Designing a small helical binder for a DinB family protein

The binder covers a patch of helices and loops on a DinB family protein from Paenibacillus, where nonpolar side chains lie among acidic, basic and small polar ones.

Target sequence: MKASALLSQAEVVRAITLQAVESMREEEADVQPEGFNNTIRWHLGHIYLVQERLAFHYAGFPVDVPPSYIDLFGNGTKPSDWTVEPPSLAELGVRLQEQPGRIRTLLGEKLLEPPAIPFQRFNGKLDTIGAIVGYSLYHEGLHMAAIKQLKKSFMPQQLQ

The starting design, a 94-residue minibinder: GIESYQEAIEFARELNSEALDQLDEKMKEELAEYYSEFSTEELEAKLERLYARGKKILEALKNGEPEGDIDDVIEEAANLAIQIFFIAKELQSR

Here is the predicted structure of the unmutated complex.
Amino acid sequence: MKASALLSQAEVVRAITLQAVESMREEEADVQPEGFNNTIRWHLGHIYLVQERLAFHYAGFPVDVPPSYIDLFGNGTKPSDWTVEPPSLAELGVRLQEQPGRIRTLLGEKLLEPPAIPFQRFNGKLDTIGAIVGYSLYHEGLHMAAIKQLKKSFMPQQLQ
Amino acid sequence: GIESYQEAIEFARELNSEALDQLDEKMKEELAEYYSEFSTEELEAKLERLYARGKKILEALKNGEPEGDIDDVIEEAANLAIQIFFIAKELQSR
């Protein structure tokens, strides 16, 4: 797969994520139905935070992460533990919309280069910046699936 | 329980020193500033909860019995180490 195809794939995956929440009201993003550990707002913030790490941190670039996102959306966090106000859907939407363009601009000619910081998952090495970006699309897909299940649990069918 | 803030700092390194060592300088400065805006009472409550969770994770890892997917547990440990370290550093400086 060529570098341009990987970048196009990242943009398509993000567009699908953003479309899944396109018409969502602020209060709906905080609904936590029985059996769910997190909310749509949490999943959106988590997608953004983890993408900053996978795309930029491992490539040796500074991440664009408000420090509150570590308290709000880091691995192991959950909405019931929040002690600061989370970002609005509008703020998350802007960050999520802009992130693929930053990947293209900063990493588009570096995708075949080795990462500045090694990354390994399940005993497999991802030895290029592009391989780690590719992994990040899988991660986003997992959380988008959770978002879609959350929507099905509380939203009318005509809005899906 | 936490015996001292220095103990919590050392615990954060035991939990995941790699996550701490890999933070860029800008993020370190922003985290320090972020936690400086909380009251001592708020930070102590956060630290108590996070430290207790971190202790459970570290014990499970040492016993070879992580809760769930090992890679997910390691990522949680990384996030906890960052939080514990910067909260404890702020409290120690007060």
């Amino acid at each position: 797969m060529k570098a341009s195809a990987l970048l196009s794939q990242a943009e398509v995956v993000r567009a699908i994520t953003l479309q899944a929440v396109e018409s969502m009201r602020e209060e709906e993003a905080d609904v936590q139905p029985e059996g769910f550990n997190n909310t749509i707002r949490w999943h959106l913030g988590h997608i953004y935070l983890v993408q900053e790490r996978l795309a930029f941190h491992y490539a040796g670039f500074p991440v664009d992460v408000p420090p509150s996102y570590i308290d709000l959306f880091g691995n192991g966090t959950k909405p019931s533990d929040w002690t600061v106000e989370p970002p609005s859907l509008a703020e998350l939407g802007v960050r999520l919309q802009e992130q693929p363009g930053r990947i293209r601009t900063l990493l588009g000619e570096k995708l075949l280069e080795p990462p500045a910081i090694p990354f390994q998952r399940f005993n497999g090495k991802l030895d290029t910046i592009g391989a780690i970006v590719g992994y990040s699309l899988y991660h986003e897909g997992l959380h988008m699936a959770a978002i879609k299940q959350l929507k099905k649990s509380f939203m009318p069918q005509q809005l899906q | 329980g936490i015996e001292s803030y220095q103990e919590a700092i050392e615990f954060a390194r035991e939990l995941n020193s790699e996550a701490l060592d890999q933070l860029d300088e800008k993020m370190k400065e922003e985290l320090a500033e972020y936690y400086s805006e909380f009251s001592t009472e708020e930070l102590e409550a956060k630290l108590e909860r996070l430290y207790a969770r971190g202790k459970k994770i570290l014990e499970a890892l040492k016993n070879g019995e992580p809760e769930g997917d090992i890679d997910d547990v390691i990522e949680e440990a990384a996030n906890l180490a960052i939080q514990i370290f910067f909260i404890a550093k702020e409290l120690q400086s007060r």

At the outset, the binder's third helix lies along target Val65, Pro67, Ser68, Ile70 and Asp71. Its fourth helix reaches target Asp71, Asp81 and Thr83, and its fifth meets the target loops carrying Asn75 and Arg121. The structures and binding effects described here are computed predictions, and experiments might show something different. Every substitution is made in the binder, and each mutant is compared with the parent sequence, meaning the best design so far.

1. Say we engineer Arg49Asn into the binder. Is the prediction a gain, a loss, or no real change in binding? A loss. Arg49, in the fourth helix, rests against target Asp81 and forms a salt bridge with it. Asparagine is shorter and neutral, and finds no lasting partner. Other contacts shift too, but the missing charge pair is the likely cost. Arg49 stays.

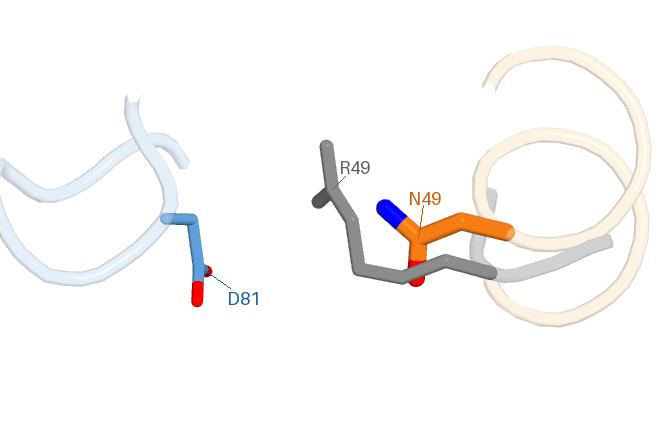
Arg49Asn near target Asp81, with the old side chain in gray, the new one in orange and the target in blue. The close-ups each come from a single predicted structure, whose polar contacts are dashed; the text counts only contacts that most of the models share.

2. In what direction, if any, would Glu76Asp move predicted binding? Sharply downward. Glu76, in the fifth helix, lies against target Asn75 and Gly76. Aspartate keeps the charge but is one carbon shorter, so it may fit this loop less well. The mutant cannot be placed reliably on the target, which leaves that explanation tentative. Glu76 is retained.

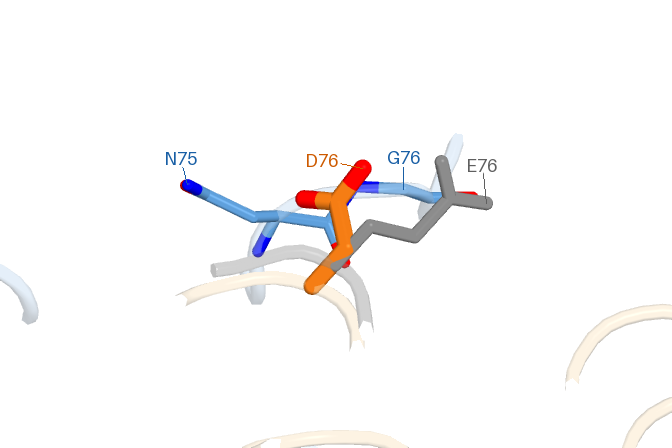
Glu76Asp beside target Asn75 and Gly76.

3. Can you tell how modelled binding shifts, if at all, with Tyr34Ile? It shifts far downward. Tyr34, in the third helix, covers target Pro67, Ser68 and Asp71 and hydrogen-bonds to that aspartate. Isoleucine has neither a flat ring to lay against proline nor a hydroxyl, which may be why no convincing bound arrangement emerges. The parent sequence stands.

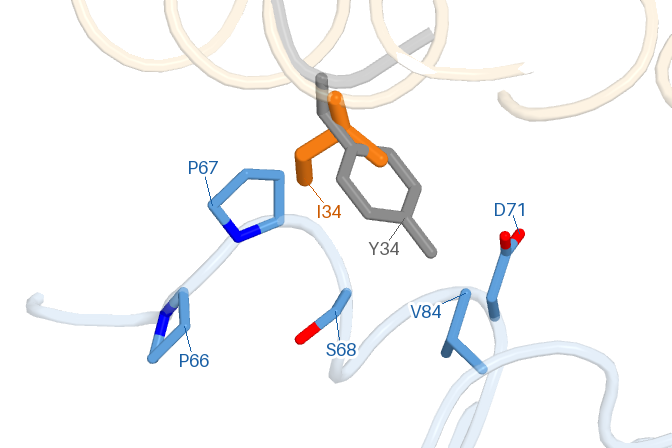
Tyr34Ile, overlaid on the earlier design's pose, near target Pro67, Ser68 and Asp71.

4. Is Ala78Ile predicted to improve on the parent sequence? Yes, it is an improvement. Ala78, in the fifth helix, has no persistent contact with the target, whereas isoleucine just grazes target Arg53. Meanwhile, binder Asp72 loses its salt bridge to target Arg121. The larger side chain may fill spare room, but the contacts do not clearly explain the gain. Ile78 is carried forward.

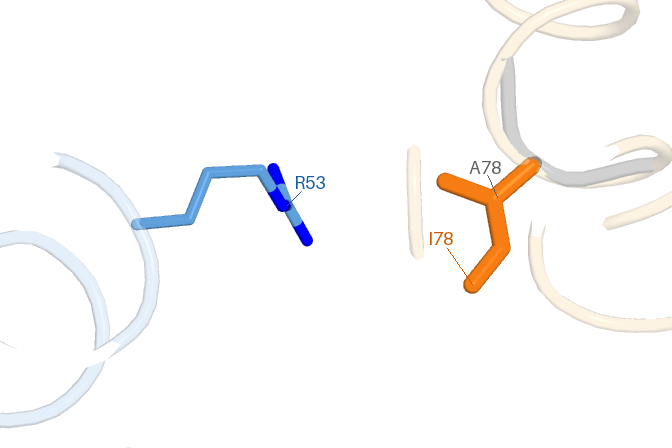
Ala78Ile near target Arg53.

5. True or false: the Gln22Asn mutant is predicted to bind less tightly than the parent sequence. False; it is predicted to bind more tightly. At this position in the second helix, both amides sit against target Ile117. Elsewhere, binder Ile82 now meets target Ile70, so the shorter side chain may let the binder settle differently. Asn22 joins the parent sequence.

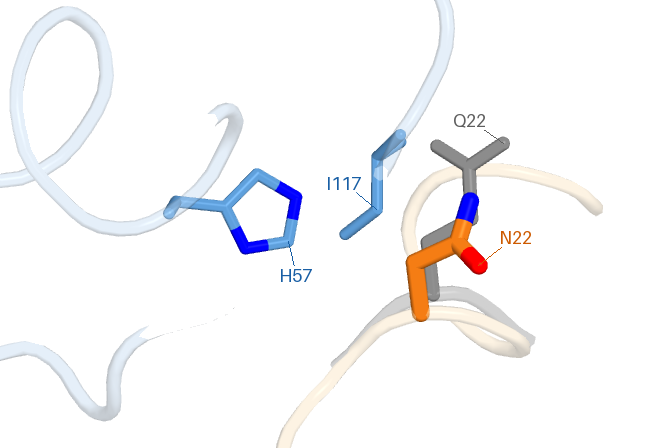
Gln22Asn with target His57 and Ile117.

6. Say we introduce Tyr34Leu and Asp72Asn together. Gain, loss, or no real change in computed binding? A large loss, with no dependable placement on the target. Leucine cannot supply the hydrogen bond from Tyr34 to target Asp71. Asp72, in the fifth helix, only brushes target Asn75 in the parent sequence, and asparagine removes its charge. This mutant cannot separate the two effects, and neither substitution is kept.

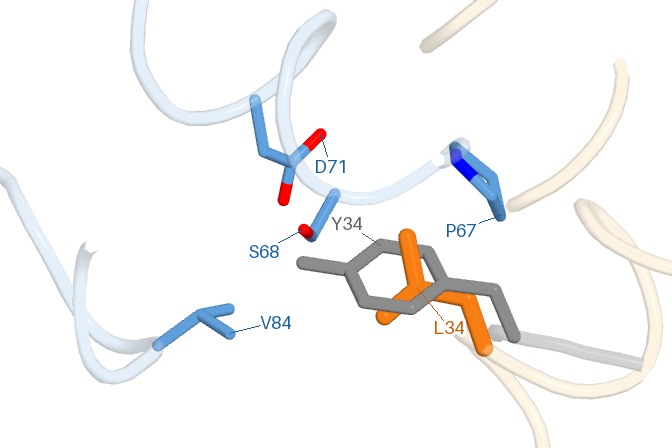
Tyr34Leu with target Pro67, Ser68, Asp71 and Val84.

7. Which way, if any, would binder substitutions Asp71Leu and Glu76Lys move predicted binding? Downward. Both lie in the fifth helix. Leu71 still touches target Arg121 and Phe122, but gives up the salt bridge that aspartate makes with Arg121. Lys76 stays against target Asn75 and Gly76, with the charge reversed. Binder Glu75 also loses its salt bridge to target Arg53, although binder Asn79 gains a hydrogen bond there. Making this helix less acidic plausibly suits the target's arginines poorly, but neither substitution can be blamed alone. Both are dropped.

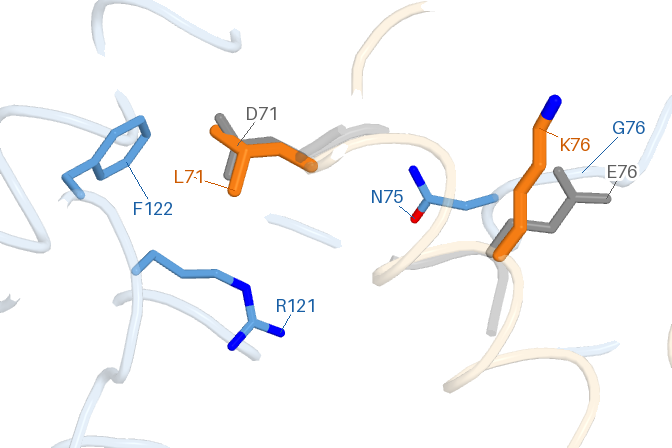
Binder Asp71Leu and Glu76Lys with target Asn75, Gly76, Arg121 and Phe122.

8. How does modelled binding shift, if at all, with Tyr34Pro? It shifts steeply downward, and the binder's position becomes uncertain. Proline removes the aromatic ring that covers target Pro67 and the hydroxyl that bonds to target Asp71. It also lacks a backbone amide hydrogen, so it may distort the third helix. Tyr34 remains.

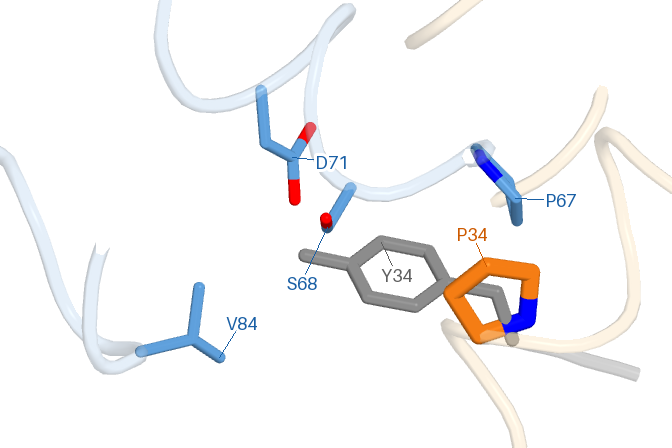
Tyr34Pro, overlaid on the earlier design's pose, with target Pro67, Ser68, Asp71 and Val84.

9. Would you expect Met27Leu with Glu42Lys to improve on the parent sequence? Yes, the prediction is an improvement. In the third helix, Met27 leans on target Val65, while Leu27 meets target Ile70 instead, a natural pairing of branched nonpolar side chains. Position 42, in the fourth helix, has no regular target partner before or after. Binder Tyr35 loses its packing against target Asp71, and binder Gln83 its hydrogen bond there. The new leucine contact may outweigh these losses, though the charge reversal could also contribute. Both substitutions are carried forward.

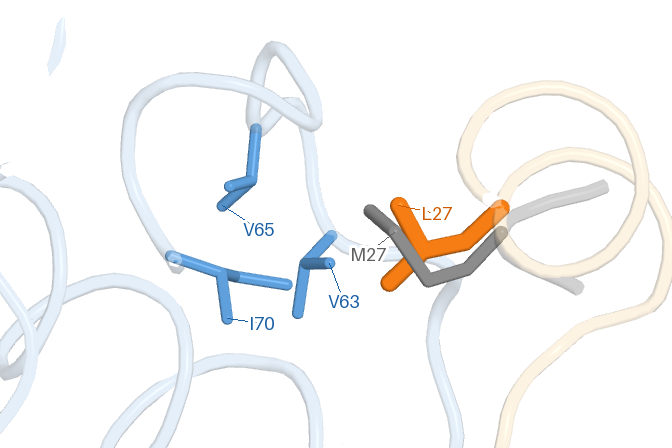
Met27Leu with target Val63, Val65 and Ile70.

10. True or false: Lys56Glu with Gln83Arg weakens predicted binding. False; predicted binding is tighter. Gln83, in the fifth helix, only skims target Ile70 and Asp71. The longer, positive arginine lies against both and forms a salt bridge with the aspartate. Binder Tyr35 regains its packing there, while binder Ile82 leaves target Ile70. Position 56, in the fourth helix, makes no sustained target contact in either form. The salt bridge is the likeliest explanation, although Arg83 is not tested alone. Both enter the parent sequence.

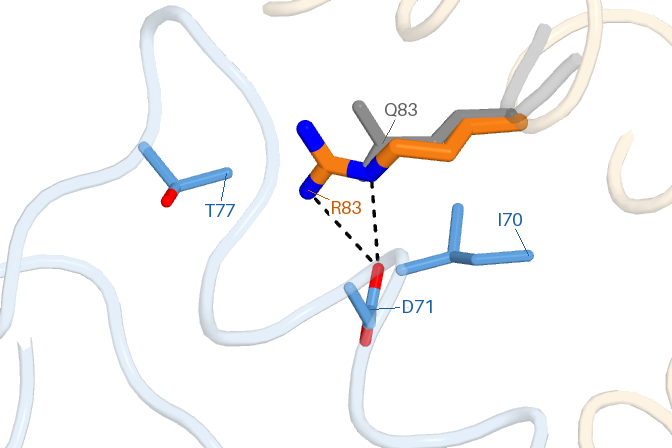
Gln83Arg with target Ile70, Asp71 and Thr77.

11. Say we put Asp24Leu into the binder. Gain, loss, or no real change in expected binding? A loss. This loop position touches target Pro62 with either side chain, and binder Asp71 even gains a salt bridge to target Arg121, so the contacts do not account for the result. Aspartate may simply suit the loop better, and it stays.

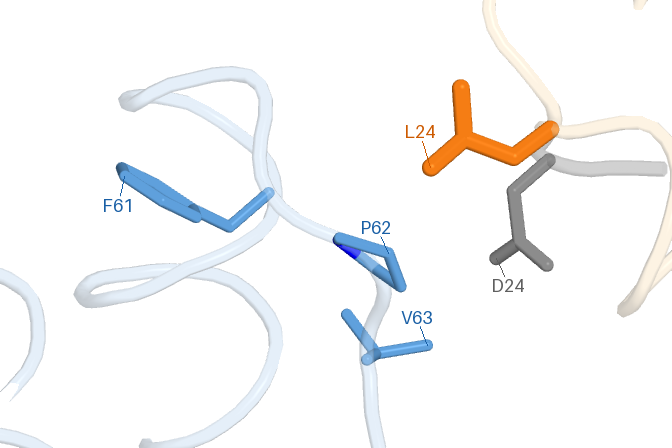
Asp24Leu with target Phe61, Pro62 and Val63.

12. In what direction, if any, would Arg49Lys move computed binding? In neither; it stays about level. Lysine keeps the salt bridge to target Asp81 without arginine's close packing. Set beside the loss with asparagine, this suggests that what matters here is a positive charge on a long side chain. The parent sequence keeps Arg49.

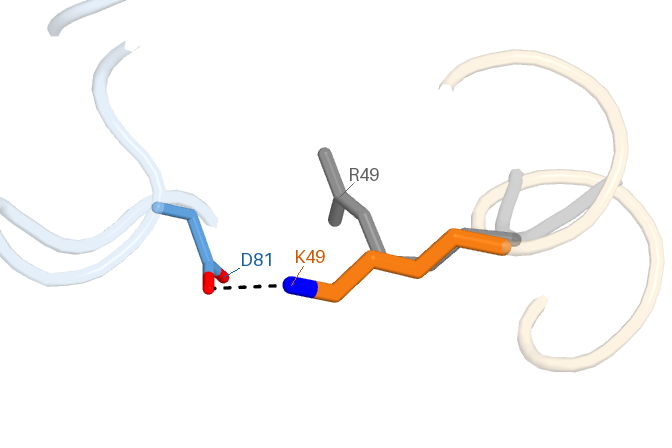
Arg49Lys near target Asp81.

13. Can you say how predicted binding shifts, if at all, with Lys46Asn? It hardly shifts. Lys46, in the fourth helix, forms a salt bridge with target Asp71 and a hydrogen bond with target Thr83. Asparagine loses both and only grazes the threonine. However, binder Lys42 now rests on target Thr83 and hydrogen-bonds to its backbone, which may compensate, as may the existing pairing of binder Arg83 with target Asp71. Lys46 is retained.

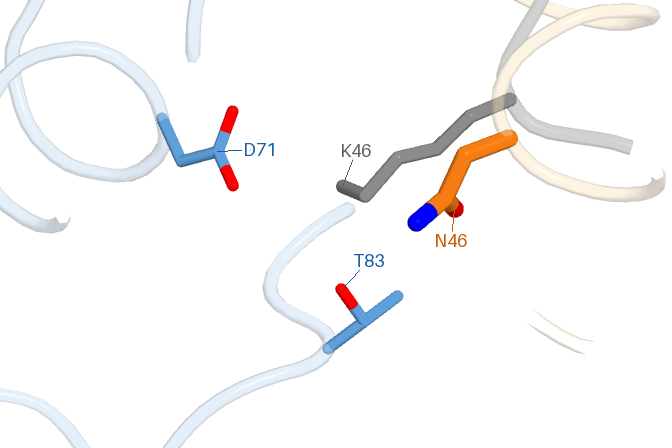
Lys46Asn with target Asp71 and Thr83.

14. Is Tyr34Leu on its own predicted to improve on the parent sequence? No, it is a step backward. Leucine still covers target Pro67 and Ser68, but loses both the contact and the hydrogen bond with target Asp71. That loss apparently outweighs new packing of binder Leu27 against target Pro67 and binder Ile78 against target Arg53. The setback is milder than when Asp72Asn accompanies it, but the parent sequence also differs, so the gap cannot be pinned on Asn72. Tyr34 stays.

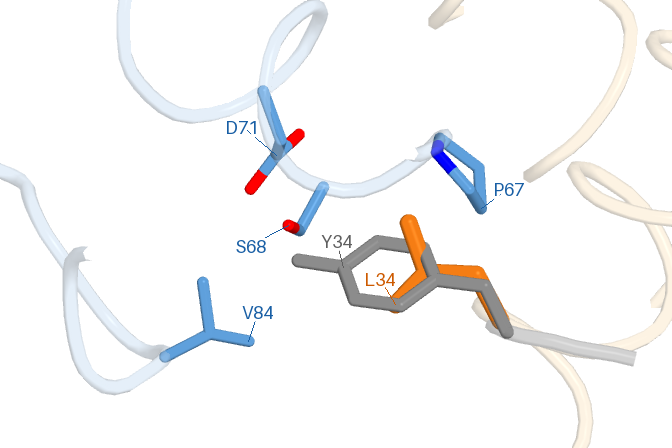
Tyr34Leu beside target Pro67, Ser68, Asp71 and Val84.

15. True or false: the mutant with Asn22Thr and Tyr35Lys is predicted to bind less tightly than the parent sequence. True, and the predicted drop is large, with no trustworthy model of the complex. Threonine puts a branched side chain where Asn22 meets target Ile117. Lysine replaces a third-helix tyrosine that lies against target Asp71 and hydrogen-bonds to it. A complementary charge may be a poor substitute for that ring, but either substitution could be responsible. Neither is kept.

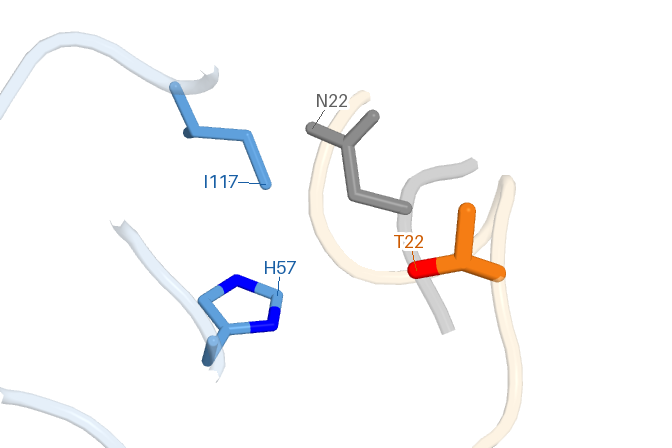
Asn22Thr, overlaid on the earlier design's pose, with target His57 and Ile117.

The best design overall is mutant 10, which carries Gln22Asn, Met27Leu, Glu42Lys, Lys56Glu, Ala78Ile and Gln83Arg. It is predicted to bind far better than the starting design, and its interface is modelled with confidence.

Final sequence: GIESYQEAIEFARELNSEALDNLDEKLKEELAEYYSEFSTEKLEAKLERLYARGKEILEALKNGEPEGDIDDVIEEAINLAIRIFFIAKELQSR

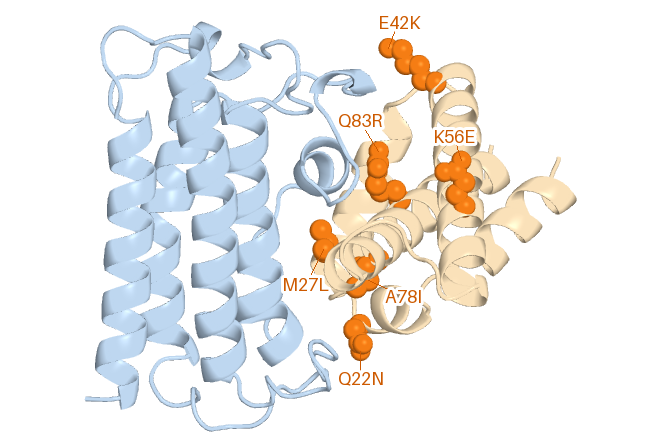
The final complex, with the target in pale blue, the binder in pale orange and the side chains that differ from the start as orange spheres.

The predictions favor a binder that surrounds target Asp71 with hydrogen-bond donors and positive charge, here Tyr34, Tyr35, Arg83 and the more replaceable Lys46. They favor nonpolar cover for target Pro67 and Ile70, supplied by binder Leu27, Leu31 and the Tyr34 ring. Binder position 49 does well with arginine or lysine facing target Asp81. Asparagine is preferred to glutamine at binder position 22, and isoleucine to alanine at 78, for less certain reasons. Binder Asp71, Glu75 and Glu76 provide an acidic face that appears to suit the region around target Arg53, Asn75 and Arg121.

In the binder, the predictions argue against trading Tyr34 for an aliphatic residue or proline, shortening Glu76, placing a short neutral side chain at 49, or putting leucine at 24. Paired substitutions also suggest caution about removing Tyr35 or making the fifth helix's acidic face less negative.